# Fitting a nanobody to an aromatic sheet

How does a binder grip a row of β-strands studded with aromatic and aliphatic side chains? It must cover greasy surface without crowding it, while satisfying any polar groups it buries. Here a nanobody faces that problem on an AAA-ATPase-like domain-containing protein from Bacteroidales, possibly a single domain of it. All structures and binding changes are a computational model's predictions, not observations.

Target sequence: MDCIVETPDYIYIFEFKLDGTADEALRQIEEKGYARPYESDERTLYKIGVSFSSQTGTIDGWKMQG

Starting nanobody, the first lead: QVQLVESGGGLVQTGGSLRLSCAASGRTFSIIAMGWFRQAPGKEREFVSSILVPIGLTFYANSVKGRFTISRDNAKNTVYLQMNSLKAEDTAVYYCAAIEPSKDVDSSEESYNYWGQGTQVTVSS

Numbering runs sequentially along each chain, not by an antibody scheme. Mutations are always in the nanobody, whose binding loops are CDR1, CDR2 and CDR3.

## Mutant 1

In CDR3, Asp104 touches target Gln65 and hydrogen-bonds to the Gly66 backbone, while Ser107 packs against and hydrogen-bonds to target Trp62. What follows from serine in place of Asp104 and leucine in place of Ser107?

The pair is predicted to be strongly deleterious. No reliable binding pose emerges, so the cause is unclear.

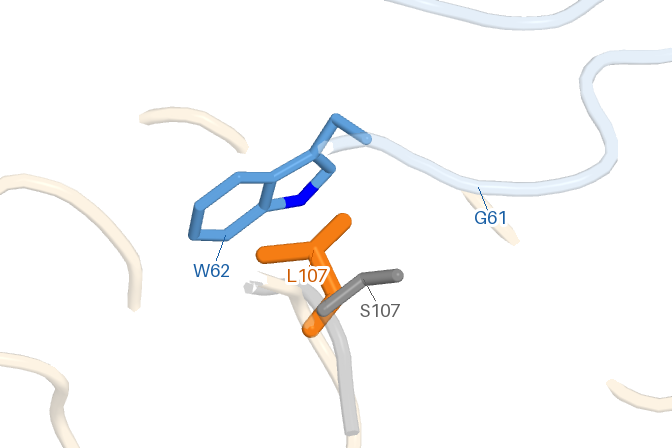
Leucine in place of Ser107, overlaid on the earlier pose near target Gly61 and Trp62, with the old side chain gray, the new orange and target residues blue. Dashes in these pictures mark polar contacts in a single prediction; the description keeps to bonds found in a majority of the models.

## Mutant 2

What about isoleucine in place of Asp104 and tryptophan in place of Ser107, the same neighbors of target Gln65 and Trp62?

This comes out far behind in the prediction, without a dependable pose. Neither mutation can be blamed individually.

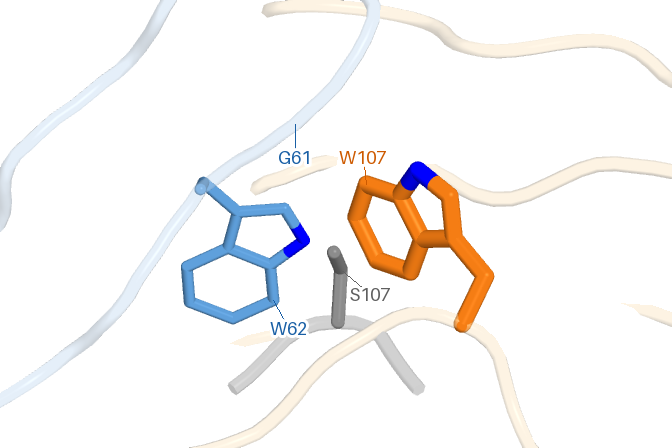
Tryptophan in place of Ser107, near target Gly61 and Trp62.

## Mutant 3

Phe29 (CDR1) touches target Tyr10, Pro101 (CDR3) target Tyr46 and Met64, and Val105 (CDR3) target Trp62 and Met64. How do serine in place of Phe29, leucine in place of Pro101 and serine in place of Val105 fare?

The predicted effect is negative. Leu101 additionally reaches target Tyr10 and Tyr12, but Ser29 only grazes Tyr10, Ser105 keeps its backbone bond to target Met64 without the packing, and Asp104 loses its hydrogen bond. The losses may outweigh the added reach.

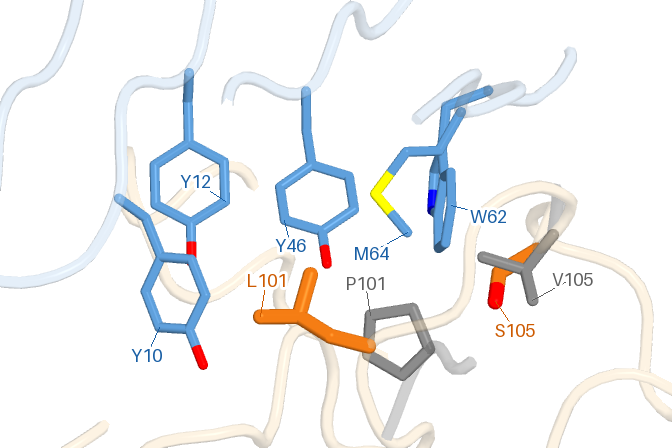
Leucine in place of Pro101 and serine in place of Val105, with target Tyr10, Tyr12, Tyr46, Trp62 and Met64.

## Mutant 4

Phe59 (CDR2) rests on target Ile59 and Trp62. What happens with isoleucine in place of Phe59, glycine in place of Pro101 and tyrosine in place of Asp104?

The combination is computed to be highly unfavorable. The binder's Ile59 misses target Trp62, Gly101 makes no lasting contact, and Tyr104 keeps only target Gln65. Thinner packing and a looser CDR3 are plausible causes.

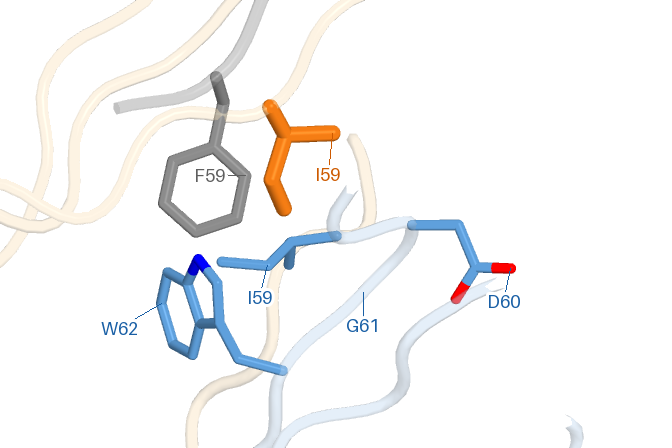
Isoleucine in place of Phe59, with target Ile59, Asp60, Gly61 and Trp62.

## Mutant 5

Ile32 (CDR1) contacts target Tyr12 and Met64, Leu52 (CDR2) target Phe14 and Trp62, and Asp106 (CDR3) target Lys63. What comes of leucine in place of Ile32, glutamate in place of Leu52 and tyrosine in place of Asp106?

The predicted effect is strongly negative, and the pose is uncertain. Burying glutamate among aromatic rings is probably costly, as may be removing an acid beside a lysine.

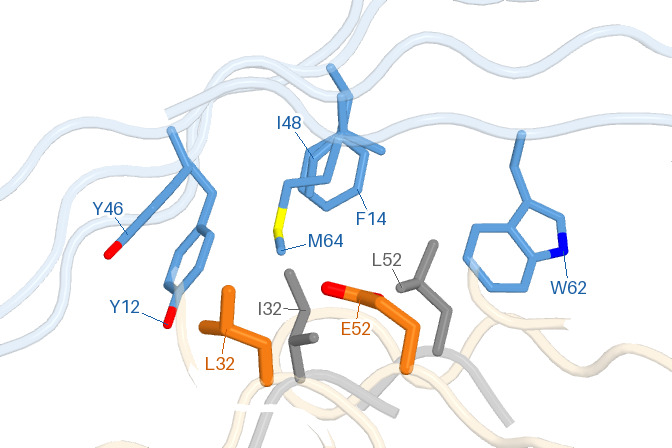
Leucine in place of Ile32 and glutamate in place of Leu52, with target Tyr12, Phe14, Trp62 and Met64.

## Mutant 6

Leu52, Val105 and Ser107 all touch target Trp62. What is the effect of phenylalanine in place of both Leu52 and Val105, with leucine in place of Ser107?

The mutant falls far behind in the prediction and finds no convincing pose. Enlarging all three may crowd the tryptophan.

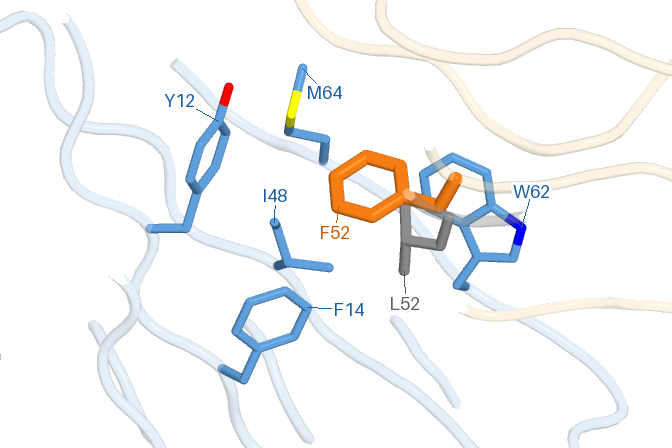
Phenylalanine in place of Leu52, with target Phe14, Ile48 and Trp62.

## Mutant 7

How does the interface take leucine in place of Phe29, lysine in place of Leu52 and glycine in place of Asp106, at the contacts with target Tyr10, Phe14, Trp62 and Lys63?

These are predicted to be severely deleterious, leaving no trustworthy pose. Both charges tried at 52 accompany large losses, suggesting a nonpolar site, although position 106 also changes both times.

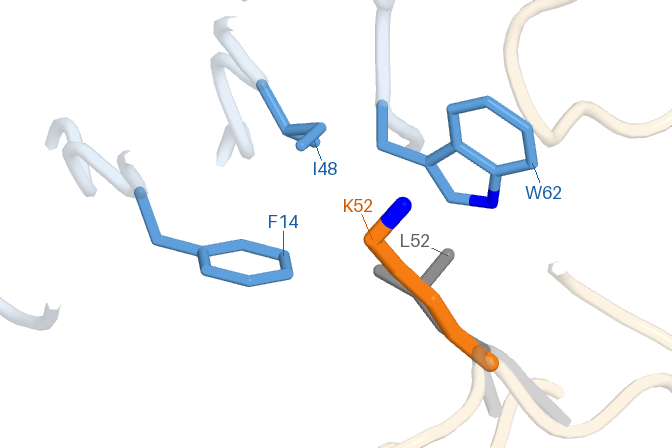
Lysine in place of Leu52, overlaid on the earlier pose near target Phe14, Ile48 and Trp62.

## Mutant 8

In CDR3, Lys103 brushes target Met64 and Asn113 has no persistent contact. What results from proline in place of Lys103, serine in place of Val105 and alanine in place of Asn113?

The set is computed to be unfavorable. Pro103 makes only glancing contacts, Ala113 stays clear, Ser105 holds target Met64 but not Trp62, and Asp104's hydrogen bond disappears. Proline may distort the loop.

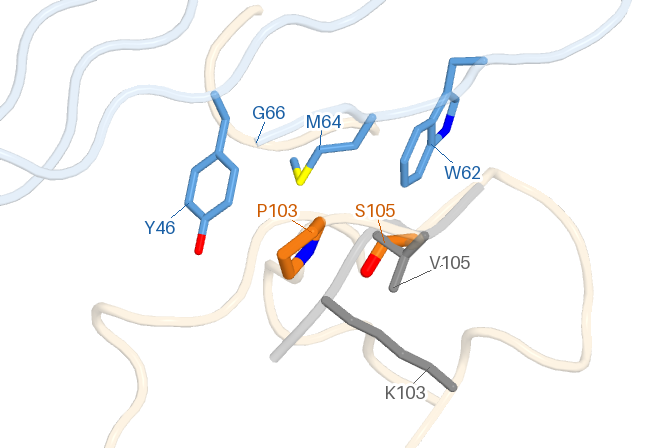
Serine in place of Val105 and proline in place of Lys103, with target Tyr46, Trp62, Met64 and Gly66.

## Mutant 9

What about histidine in place of Ile32, beside target Tyr12 and Met64, and tyrosine in place of Asp106, beside target Lys63?

The predicted effect is large and negative, with no credible pose. Histidine may be too polar here, but the lost acid could also matter.

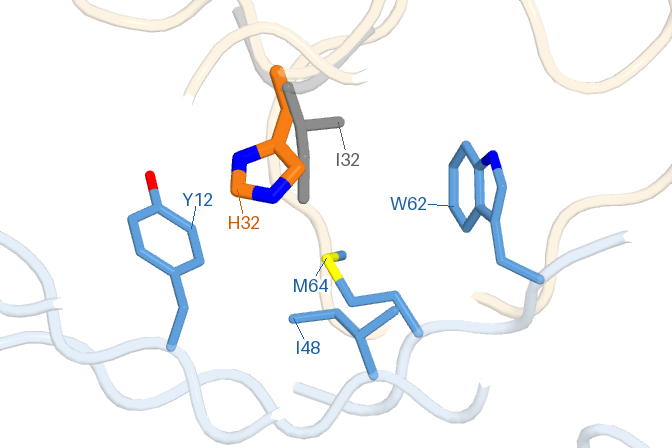
Histidine in place of Ile32, overlaid on the earlier pose near target Tyr12, Ile48, Trp62 and Met64.

## Mutant 10

Ala33 (CDR1) lies against target Trp62. How does tryptophan in place of Ala33 fare, with methionine in place of Phe29, the partner of target Tyr10?

The pair is computed to be very unfavorable. Trp33 adds target Met64 and Ile32 gains target Tyr46, but Met29 hardly meets Tyr10. Leu52 leaves target Trp62, Pro54 leaves target Phe14, and Asp104's hydrogen bond breaks. The bulky indole may wedge its neighbors away.

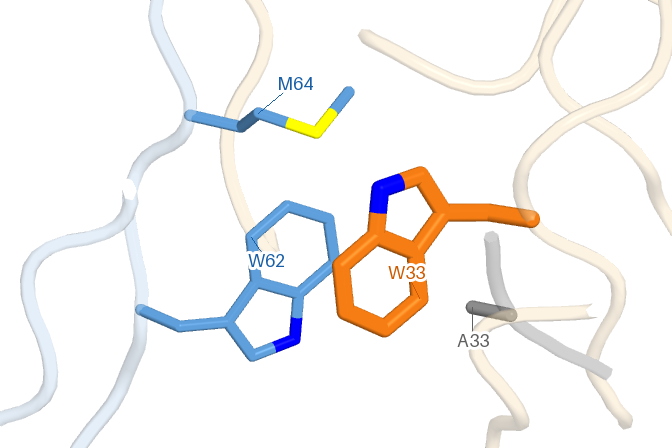
Tryptophan in place of Ala33, with target Trp62 and Met64.

## Mutant 11

Pro54 (CDR2) sits on target Tyr12 and Phe14. What follows from tyrosine in place of Pro54, leucine in place of Phe59 and methionine in place of Asp104?

The mutant comes out far behind in the prediction. Tyr54 trades target Phe14 for Val5 and Thr7, Leu59 trades target Trp62 for Asp60 and Gly61, and Met104 keeps only target Gln65. Leu52 also loses Phe14. Despite gains elsewhere, CDR2 seems to slip off the aromatic patch.

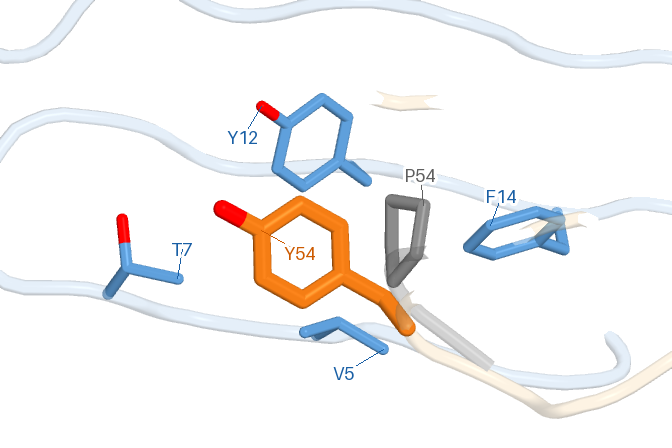
Tyrosine in place of Pro54, with target Val5, Thr7, Tyr12 and Phe14.

## Mutant 12

Ile32 and Pro101 both touch target Met64, and Ser107 touches target Trp62. What happens with phenylalanine in place of Ile32, valine in place of Pro101 and leucine in place of Ser107?

Together they are predicted to be strongly deleterious. With no reliable pose, contacts offer no explanation.

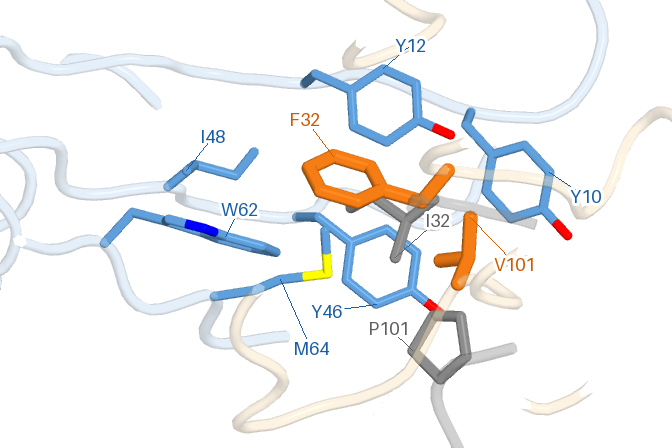
Phenylalanine in place of Ile32 and valine in place of Pro101, with target Tyr12, Tyr46, Trp62 and Met64.

## Mutant 13

And phenylalanine in place of Ile32, serine in place of Val105 and isoleucine in place of Ser107, around the same target Met64 and Trp62?

This is predicted to be beneficial, and all three mutations enter the current lead. Phe32 spans target Tyr12, Phe14, Ile48, Trp62 and Met64, plausibly filling a hydrophobic hollow. Ser105 preserves valine's contacts, and Ile107 adds target Gly61 while keeping the backbone-to-backbone bond to Trp62. Its β-branching may suit a strand-like conformation.

Asp104's hydrogen bond and Leu52's contact with target Phe14 are lost, so neither appears essential. Phe32 and Ser105 also occur in losing mutants, so credit belongs to the combination.

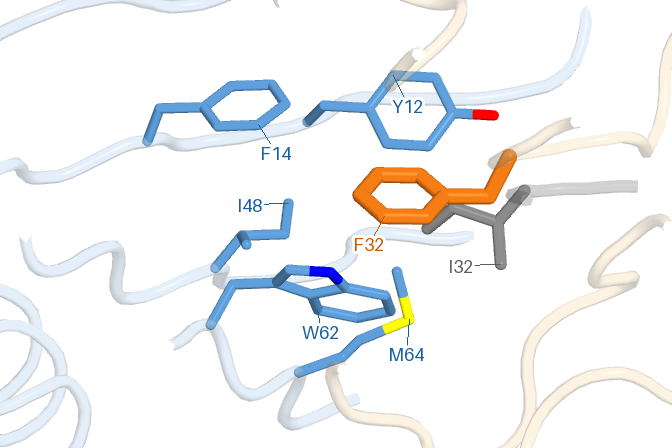
Phenylalanine in place of Ile32, with target Tyr12, Phe14, Ile48, Trp62 and Met64.

## Mutant 14

In the current lead, Ile55 (CDR2) touches target Phe14 and Phe16, and Ile107 target Gly61 and Trp62. What about leucine in place of Ile55 and tryptophan in place of Ile107?

The predicted effect is sharply negative. Leu55 exchanges target Phe16 for Cys3 and Val5, Trp107 packs but loses the backbone bond, and the framework's Lys65 loses its hydrogen bond to target Thr56. Bulk at 107 may disturb strand pairing.

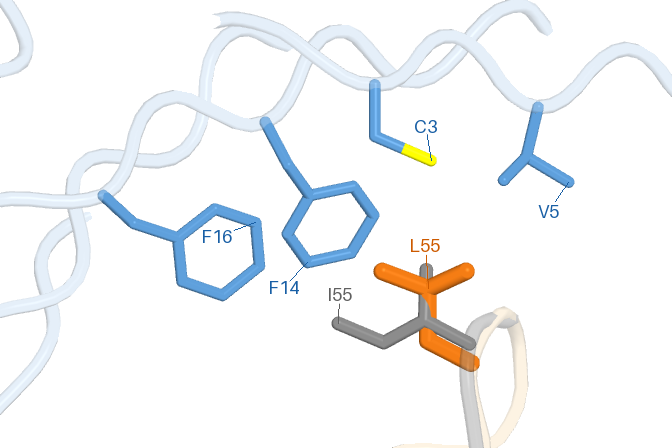
Leucine in place of Ile55, with target Cys3, Val5, Phe14 and Phe16.

## Mutant 15

Leu57 (CDR2) contacts target Phe16 and Ile59, Phe59 the latter, and Pro101 target Tyr46 and Met64. How do isoleucine in place of Leu57, leucine in place of Phe59 and glycine in place of Pro101 fare?

They are computed to be highly unfavorable, with the pose unresolved. As in mutant 4, losing both the aromatic ring and the rigid proline may be responsible.

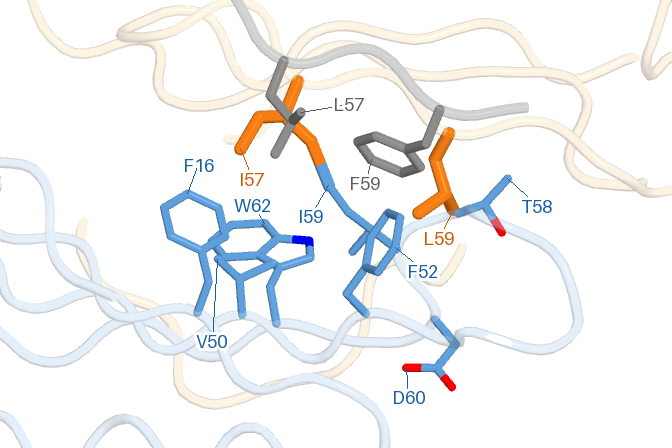
Isoleucine in place of Leu57 and leucine in place of Phe59, with target Phe16, Phe52, Ile59 and Trp62.

## Mutant 16

What comes of valine in place of Ile55, beside target Phe14 and Phe16, and asparagine in place of Ile107, beside target Gly61 and Trp62?

This lands far behind the current lead in the prediction. Val55 misses Phe16, Asn107 keeps the backbone bond but misses Gly61, and the binder's Lys65 again releases target Thr56. Reduced nonpolar coverage is a likely cause.

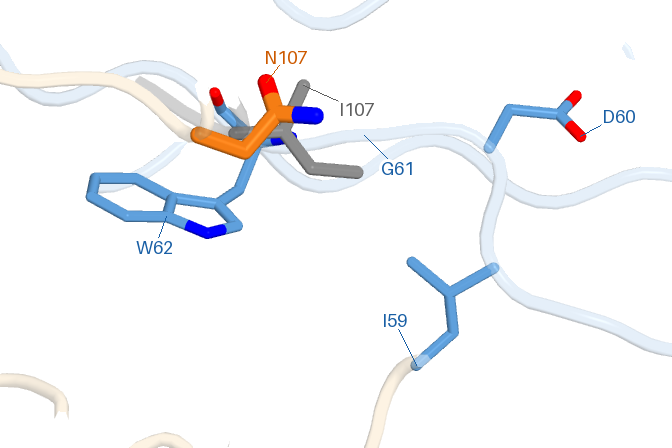
Asparagine in place of Ile107, with target Ile59, Asp60, Gly61 and Trp62.

## Mutant 17

Ile55 and Leu57 share target Phe16. What results from phenylalanine in place of Ile55 and methionine in place of Leu57?

The pair is predicted to be very deleterious, and no dependable pose forms. Both remain hydrophobic, so shape may matter here.

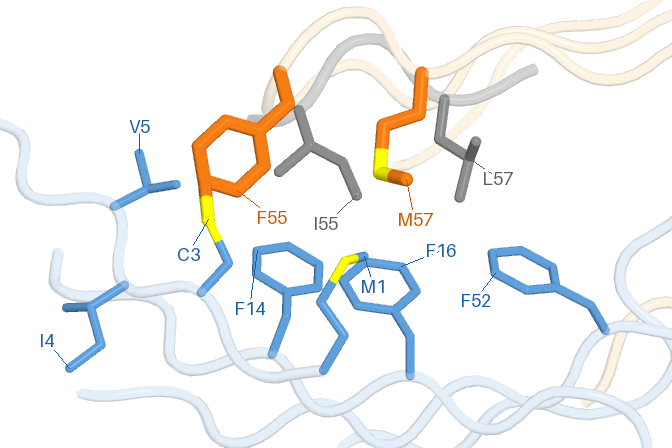
Phenylalanine in place of Ile55 and methionine in place of Leu57, with target Cys3, Val5, Phe14 and Phe16.

## Mutant 18

Ser30 (CDR1) skims target Tyr10, and Phe59 rests on target Ile59. What about glycine in place of Ser30 and tyrosine in place of Phe59?

The predicted effect is positive, and both mutations join the current lead. Tyr59 keeps the packing and adds a hydrogen bond to target Trp62, while Gly30 remains peripheral. The hydroxyl is the likelier contributor, though it is not tested alone.

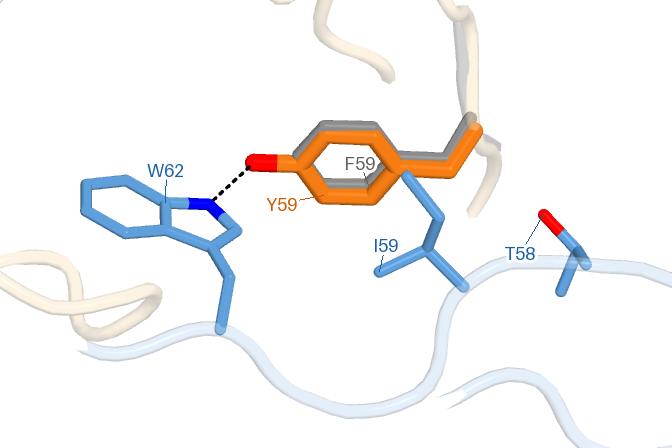
Tyrosine in place of Phe59, with target Thr58, Ile59 and Trp62.

## Mutant 19

Phe32 occupies the hydrophobic hollow, Tyr59 hydrogen-bonds to target Trp62, and Lys103 touches target Gly66. What happens with asparagine in place of Phe32, phenylalanine in place of Tyr59 and arginine in place of Lys103?

The mutant is computed to be strongly unfavorable and lacks a convincing pose. Earlier leads tolerate Phe59, so suspicion falls chiefly on the small, polar Asn32.

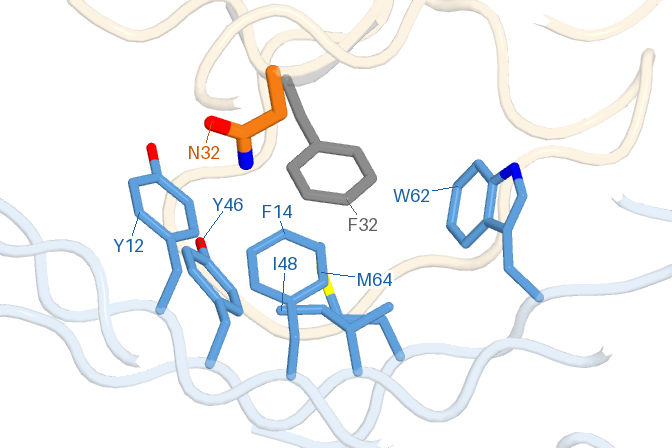
Asparagine in place of Phe32, overlaid on the earlier pose near target Tyr12, Phe14, Ile48, Trp62 and Met64.

## What this target wants

The best design is mutant 18, carrying Gly30, Phe32, Tyr59, Ser105 and Ile107. It comes out far ahead of the start in the prediction, with a confidently modelled interface.

Final sequence: QVQLVESGGGLVQTGGSLRLSCAASGRTFGIFAMGWFRQAPGKEREFVSSILVPIGLTYYANSVKGRFTISRDNAKNTVYLQMNSLKAEDTAVYYCAAIEPSKDSDISEESYNYWGQGTQVTVSS

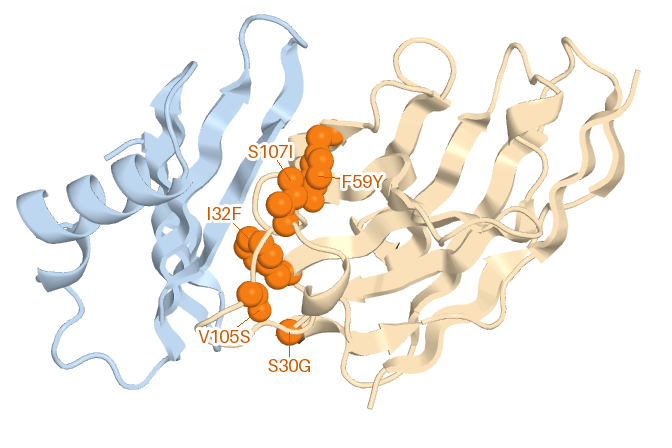
The final complex, with the target pale blue, the binder pale orange and side chains differing from the start as orange spheres.

The predictions favor close hydrophobic packing around target Trp62, Met64, Tyr12 and Phe14. On the binder, that means phenylalanine at 32, small alanine at 33, leucine at 52, and an aromatic ring at 59, preferably tyrosine for its hydrogen bond. They favor retaining Pro54, Ile55 and Leu57 over target Phe14 and Phe16, and Phe29 against target Tyr10.

In CDR3, they favor backbone pairing with target Met64 and Trp62 through compact serine at 105 and β-branched isoleucine at 107, with Pro101 retained and Asp106 beside target Lys63.

Mutants fare poorly with charge at 52, polar residues at 32, tryptophan at 33, or leucine, tryptophan or asparagine at 107. Because every mutation is tested alongside others, these preferences remain inferences.